Interviewer: The target is a DUF473 domain-containing protein from Thermococci, with this sequence: MELPLLSGITRRTLDSILRNPYRTIEIRSARNYLVLERVHEGDLIFLTYESLEDVTKGTEGIIAKVVRIERTHQRIPWEESDEREMSICRVQLRLVGLGRIIEIHEREGVTMVKVREMTHHEISMG

The starting minibinder is: NKVDELVEKLKPFIEKEDSDGYLTLSDKILEKVMENESDEVYDKVIEKLDEEAKKRGKELTFRIND

Computed backbone of the complex, before any changes:
Amino acid sequence: MELPLLSGITRRTLDSILRNPYRTIEIRSARNYLVLERVHEGDLIFLTYESLEDVTKGTEGIIAKVVRIERTHQRIPWEESDEREMSICRVQLRLVGLGRIIEIHEREGVTMVKVREMTHHEISMG
Amino acid sequence: NKVDELVEKLKPFIEKEDSDGYLTLSDKILEKVMENESDEVYDKVIEKLDEEAKKRGKELTFRIND
């Protein structure tokens, strides 16, 4: 299955997704925001602890379903003469499974990954 | 107890980040505070924070790359 990649997610945040049926995360980074720009409710995404630069074939992560997605833009004062726009994406996730990357490619500046779902046996072999 | 201590340690960071319908906690702060804690302690801390958010009519969320 081919999924958008969210990279650089801390282990504790991944743990929360693994243990809670509905967890919401807030994305403010430009890179991860662009990944989610074309994602819709019901879509699957792949999340990993690894930074984007370290992601390779065999990188493990979680497969999650997007239950809800919200996007906002906020203007925040920045110094006396300027404002900075901040694009915020909040996505509620439900765990689907664990996976391993088998292919990596880019599409319109967004990293896409083809993943194989990990079996119970593979997870236990650690 | 340790769970209550960790919850109280995290609350100031949540109250600072309060927004429309969400109690937000930086993923990096959560990682740092919980780095040496067991999964069981972590789960209990998060359960208590989820309860606090629900009490306020809000949802606990984690900010990525804060």

Designer: All structures and outcomes here come from computed predictions of the interface, not from measurements.

Interviewer: The first mutant of the binder is I14F+E15K+R63L+N65G. Of these, only R63 steadily touches the target, lying against the similarly charged target R28. What happens?

Designer: Predicted binding is essentially unchanged. L63 rests on target E26 and R28, while binder L30 loses contact with target R12. Removing the like-charge pairing brings no net gain in this combination, so the start remains the working design.

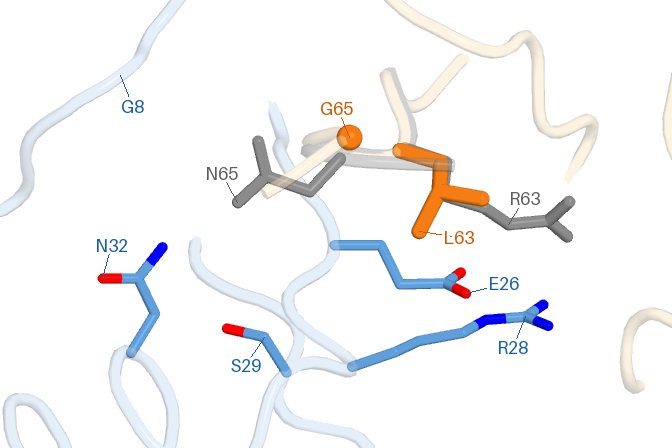
R63L+N65G near target E26, R28 and S29, with old side chains gray, new ones orange and target residues blue. These views use one predicted model apiece and draw its polar contacts as dashes; some don't hold up in repeat predictions, and the text doesn't count them.

Interviewer: What about Y42F+D50A, both on the binder's third helix? Y42 lies against target R12 and hydrogen-bonds to its backbone, and D50 forms a salt bridge with target R23.

Designer: Predicted affinity stays about level, and neither swap is kept. Both polar links go, but F42 touches target R12, D15 and S16, which may compensate.

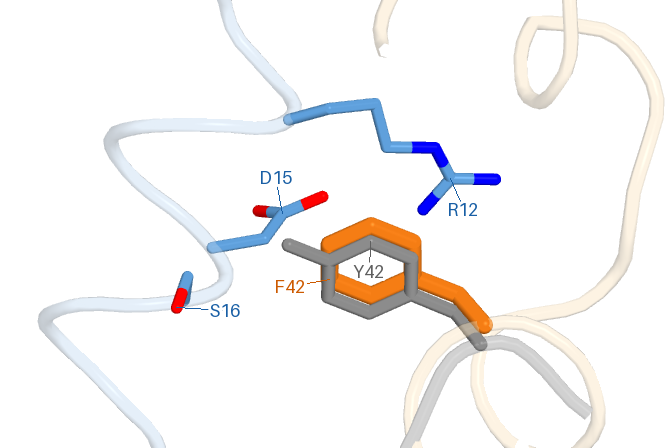
Y42F beside target R12, D15 and S16.

Interviewer: Take Y22D+D27Q+E31T+D43I. Y22 contacts target E70 and R90, D27 touches target T10, E31 meets target T10 and R12, and D43 pairs with target R19.

Designer: It is predicted to bind far worse, with no reliable placement on the target. Disturbing several contact patches at once may be too much, but no single swap can be blamed.

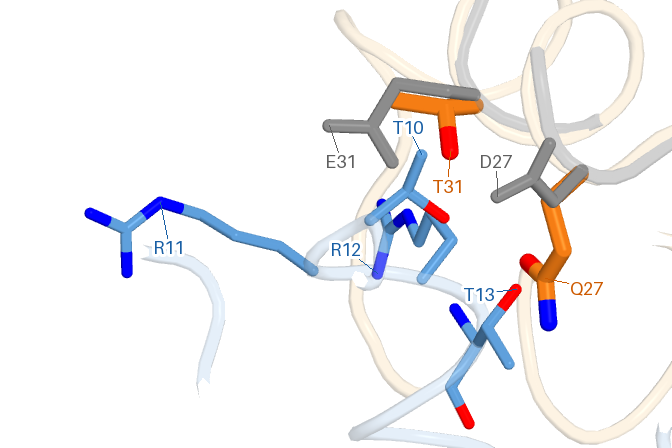
D27Q+E31T overlaid on the working design's pose, near target T10 and R12.

Interviewer: How does K9L+E37L+T61V+R63A do? K9 has no steady contact, E37's backbone bonds to target R12, T61 hydrogen-bonds to the backbone of target T24, and R63 touches target R28.

Designer: Predicted binding is about the same, so the working design stays. L37 keeps the backbone bond, which needs no particular side chain. V61 lies along target T24, I25 and E26, perhaps offsetting its lost hydrogen bond, and A63 still touches target R28.

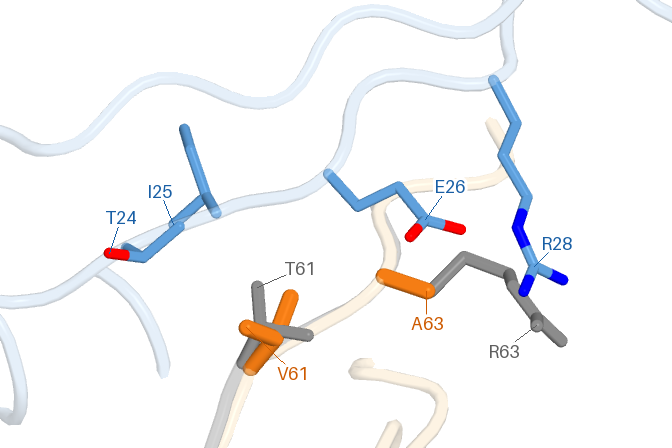
T61V+R63A beside target T24, I25, E26 and R28.

Interviewer: And D27F+D39N+Y42L+F62V? D27 touches target T10, D39 pairs with target R12 and R19, Y42 meets target R12, and F62 sits against target T13, S16 and R23.

Designer: Predicted affinity decreases sharply, and the binding arrangement becomes uncertain. Losing an acid beside two arginines and an aromatic ring on the binder's second strand could both contribute. None of these swaps is carried forward.

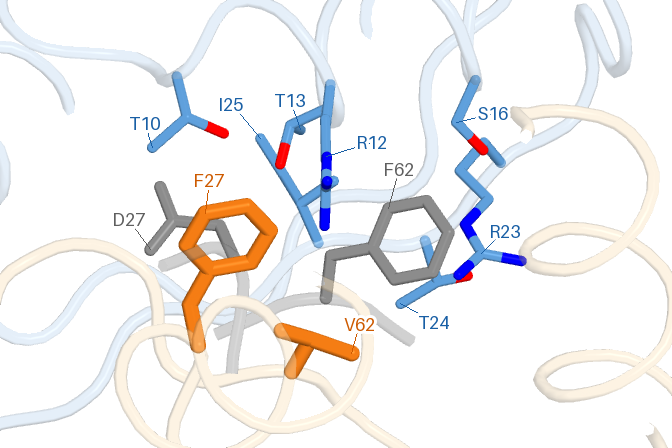
F62V+D27F near target T10, T13, S16 and R23.

Interviewer: In F62Y, the ring that rests on target T13, S16 and R23 gains a hydroxyl. What follows?

Designer: Predicted binding is reduced, although Y62 keeps those contacts and adds a hydrogen bond to target S16. The hydroxyl may cost more in lost hydration or crowding than that bond repays.

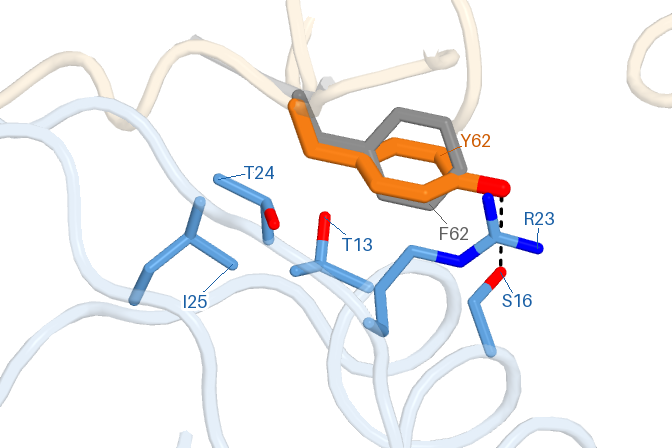
F62Y beside target T13, S16 and R23.

Interviewer: How about D27L+D39E+E59R+N65S? D27 touches target T10, D39 pairs with target R12 and R19, and E59 bonds to target T24 and R68. N65 has no steady partner.

Designer: This is predicted to destabilize the complex greatly, leaving no dependable pose. E59R would put a positive charge by target R68, a plausible cause, though it is not isolated.

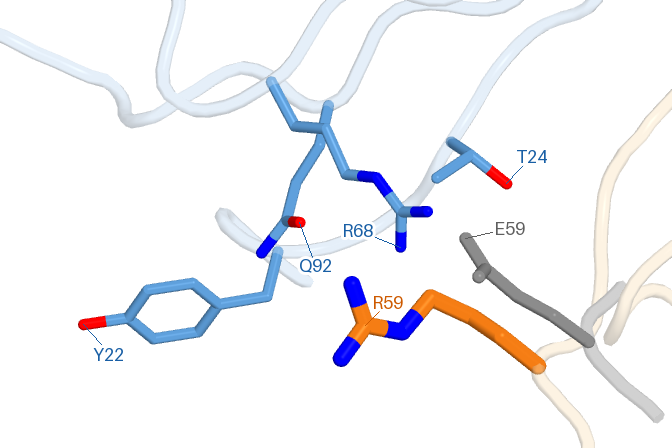
E59R near target Y22, T24, R68 and Q92.

Interviewer: And I64K? I64, on the second strand, nestles against target I9, I25 and I27, with its backbone bonded to target E26.

Designer: Predicted affinity decreases steeply, and no convincing pose emerges. The target's three isoleucines form a hydrophobic patch, where burying lysine's charge is probably very costly.

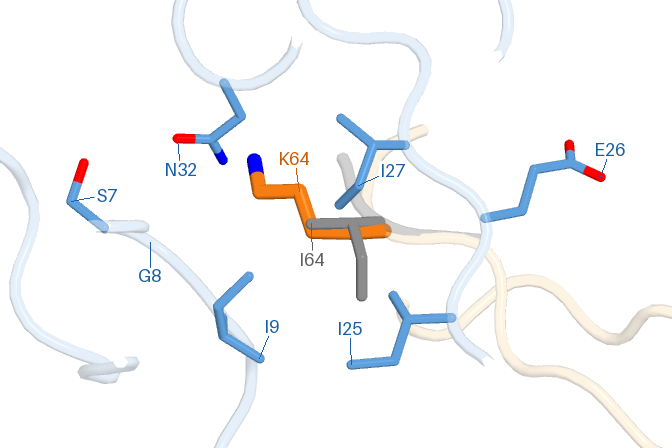
I64K beside target I9, I25 and I27.

Interviewer: Y42A removes the ring that lies on target R12 and the hydroxyl that bonds to its backbone. How does it fare?

Designer: It is predicted to bind better and becomes the working design. A42 still touches target R12, without the hydrogen bond. A small residue may give that arginine room to settle, though the contacts alone don't explain the gain.

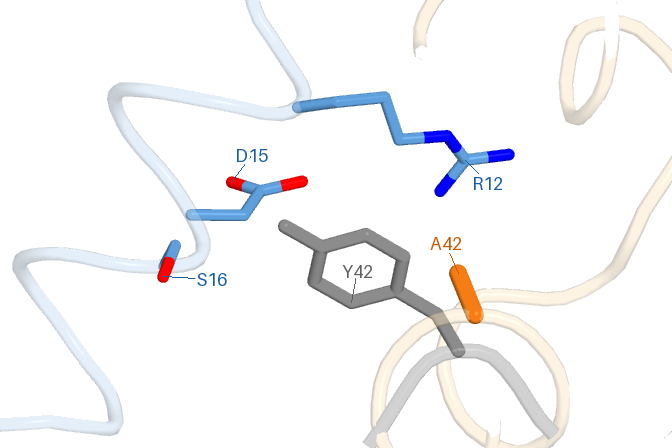
Y42A beside target R12, D15 and S16.

Interviewer: Consider Y22E+F62Q. Binder Y22, on the first strand, now hydrogen-bonds to target R68 and E70 and leans on target R90, while F62 covers target T13, S16 and R23.

Designer: The mutant is far inferior by the score and cannot be placed with confidence. Two aromatic rings give way to flexible polar chains, which probably sacrifices packing.

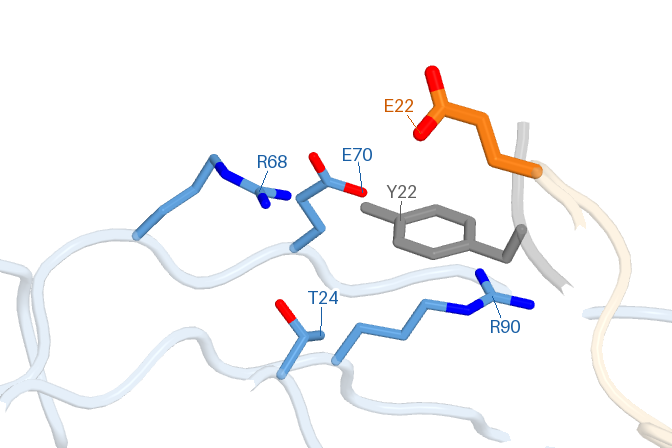
Y22E overlaid on the working design's pose, near target R68, E70 and R90.

Interviewer: What of D43G+F62H? D43 forms a salt bridge with target R19, and F62 rests on target T13, S16 and R23.

Designer: Predicted binding is greatly reduced, again without a trustworthy pose. Histidine may be too polar here, while glycine removes the bridge and could loosen the binder's third helix.

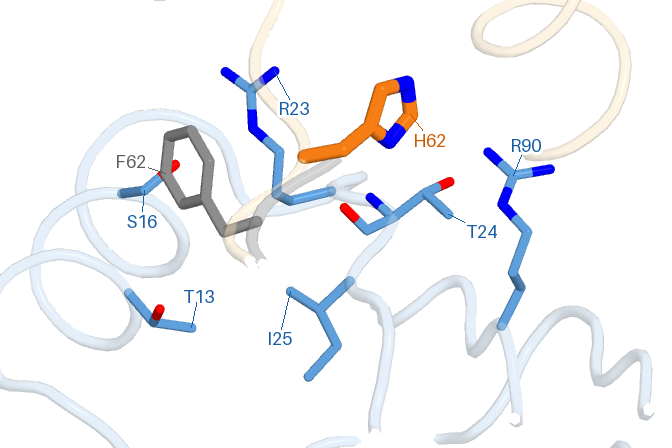
F62H beside target T13, S16 and R23.

Interviewer: Next is E31L+I46M+R63M+I64M. E31 bonds to the backbone of target R12, I46 grazes target S16 and R23, R63 meets target R28, and I64 occupies the target's isoleucine patch.

Designer: It is predicted to bind much worse. Yet M46 settles on target S16, M63 adds contact with target E26, and M64 with target T13. L31 loses its hydrogen bond, and flexible methionine may suit the patch less well, but the contacts don't clearly explain so large a drop.

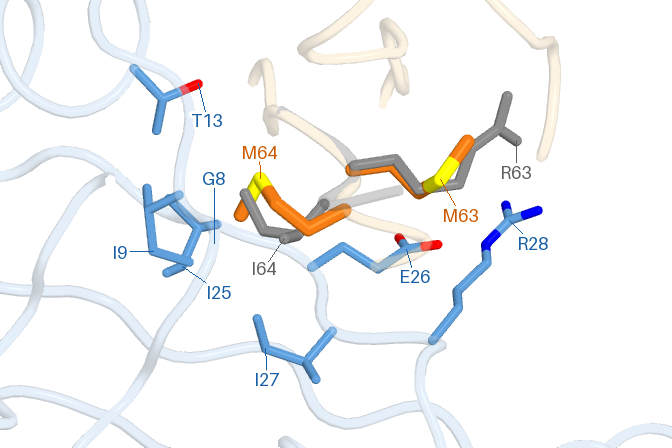
I64M+R63M near target I9, I25, E26, I27 and R28.

Interviewer: And R63S+N65E? R63 lies against target R28, and N65, just past the second strand, has no lasting contact.

Designer: Predicted affinity increases, making this the working design. S63 still touches target R28, and both E65 and binder E15 form salt bridges with it. Binder D27 also gains hydrogen bonds to target T10. Replacing repulsion with attraction around that arginine probably helps.

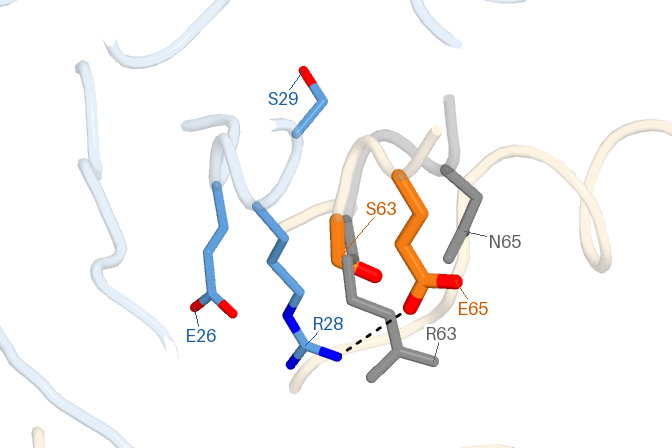
R63S+N65E beside target E26, R28 and S29.

Interviewer: What about T24N+L60I? Binder T24 only brushes target E26 and R28, and L60's backbone bonds to target R23.

Designer: This one is inferior by the score. Those contacts persist, but binder E59 loses its bridge to target R68, and binder T61 its hydrogen bond to target T24. The second strand may have shifted.

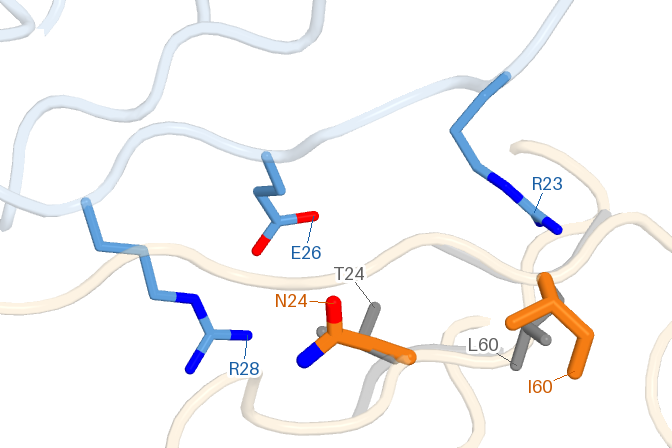
L60I+T24N near target R23, E26 and R28.

Interviewer: Take E15R+D20Q+M34E+S63A. E15 pairs with target R28, D20 with target R90, M34 lies on target R12, and S63 touches target R28.

Designer: Predicted binding is sharply reduced. E34 gains a salt bridge to target R12, but Q20 loses its partner, A63 makes only glancing contact, and R15 brings positive charge near target R28. Together these probably outweigh the new bridge.

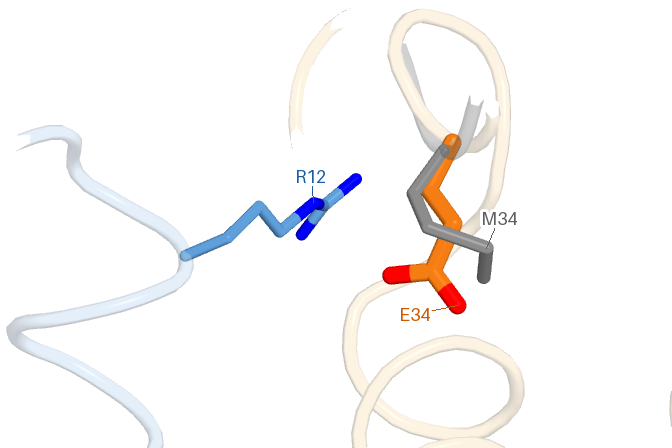
M34E beside target R12.

Interviewer: S63R restores the original residue where serine touches target R28. What is the result?

Designer: It is predicted to destabilize the complex. Like charges meet again, and binder E15 and D20 lose their bridges to target R28 and R90. This suggests serine contributes to the earlier gain, at least with binder E65 present.

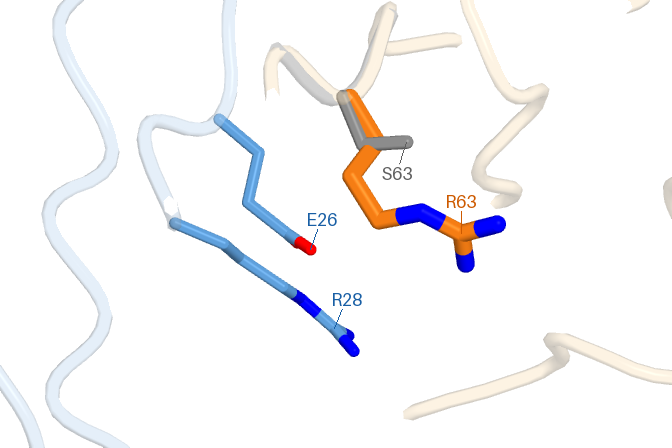
S63R beside target E26 and R28.

Interviewer: How about D66Q, at the binder's tip, where aspartate touches target S29?

Designer: Predicted affinity is about the same, and the swap is not adopted. Q66 meets target G8 and its backbone bonds to target S29 and N32. Binder I64 loses a backbone bond to target S29, and binder D20 its salt bridge, so the changes may cancel.

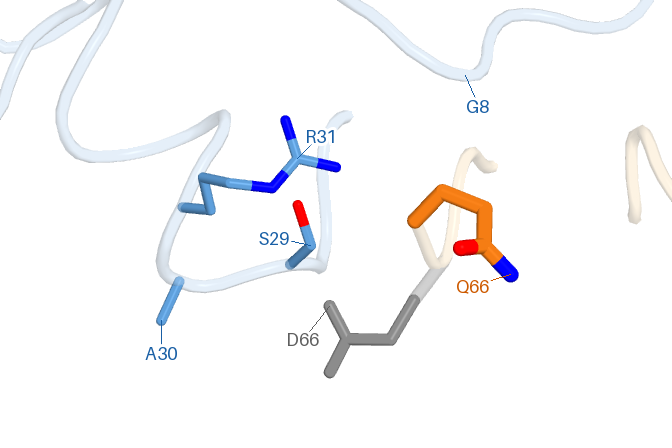
D66Q near target G8 and S29.

Interviewer: And K11L+P12K+E47K+D66Q? The first three are helix positions without steady target contact, and D66 touches target S29.

Designer: Predicted binding is improved, and this becomes the working design. Q66 makes the same contacts as it does alone, and the other three still have no steady partner. The contacts don't explain the gain, though replacing a helical proline might steady the fold.

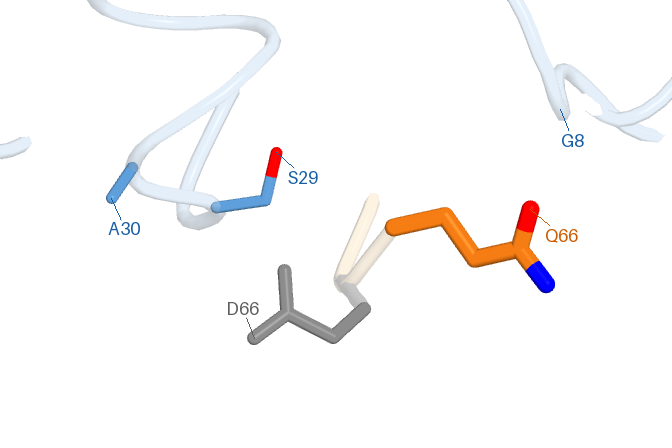
D66Q near target G8, S29 and A30.

Interviewer: What does D50T do to a position that forms a salt bridge with target R23?

Designer: It is predicted to bind worse, so D50 stays. T50 makes a hydrogen bond in place of the bridge. The charge may matter in this design, although D50A shows no net cost alongside Y42F in the starting one.

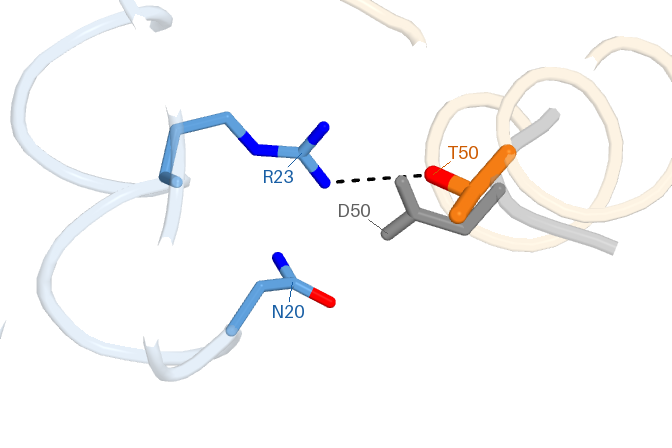
D50T beside target N20 and R23.

Interviewer: Which design is best overall?

Designer: The one carrying K11L+P12K+Y42A+E47K+R63S+N65E+D66Q is predicted to bind far better than the start, with a confidently modelled interface. Its sequence is: NKVDELVEKLLKFIEKEDSDGYLTLSDKILEKVMENESDEVADKVIKKLDEEAKKRGKELTFSIEQ

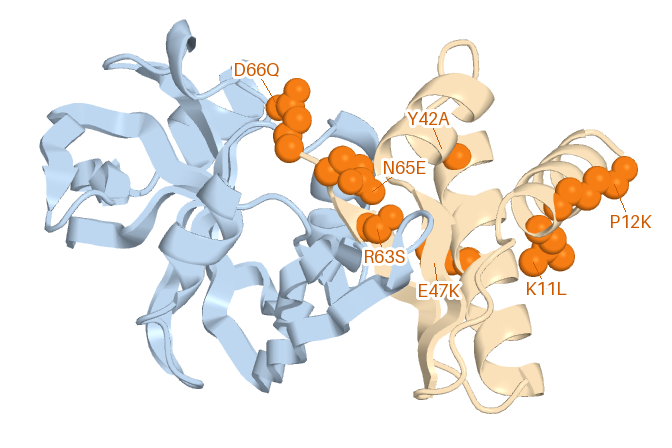
The final complex, with the target pale blue, the binder pale orange and side chains that differ from the start as orange spheres.

Interviewer: What does this target want from a binder?

Designer: The predictions favor a binder strand, positions 59 to 64, hydrogen-bonded along target R23 to R28. It carries two hydrophobic anchors: F62 against target T13, S16 and R23, and I64 on target I9, I25 and I27. Even a hydroxyl at 62 is disfavored, and lysine at 64 strongly so.

Around that strand, they favor acids facing the target's arginines: binder D39, D50, E59 and E65 pair with target R12, R23, R68 and R28, respectively. Small residues suit binder positions 42 and 63. Binder Y22, E31 and D43 look worth keeping, though that evidence comes only from combined swaps. Above all, the predictions argue against polar replacements for the anchors and positive charge beside target R28.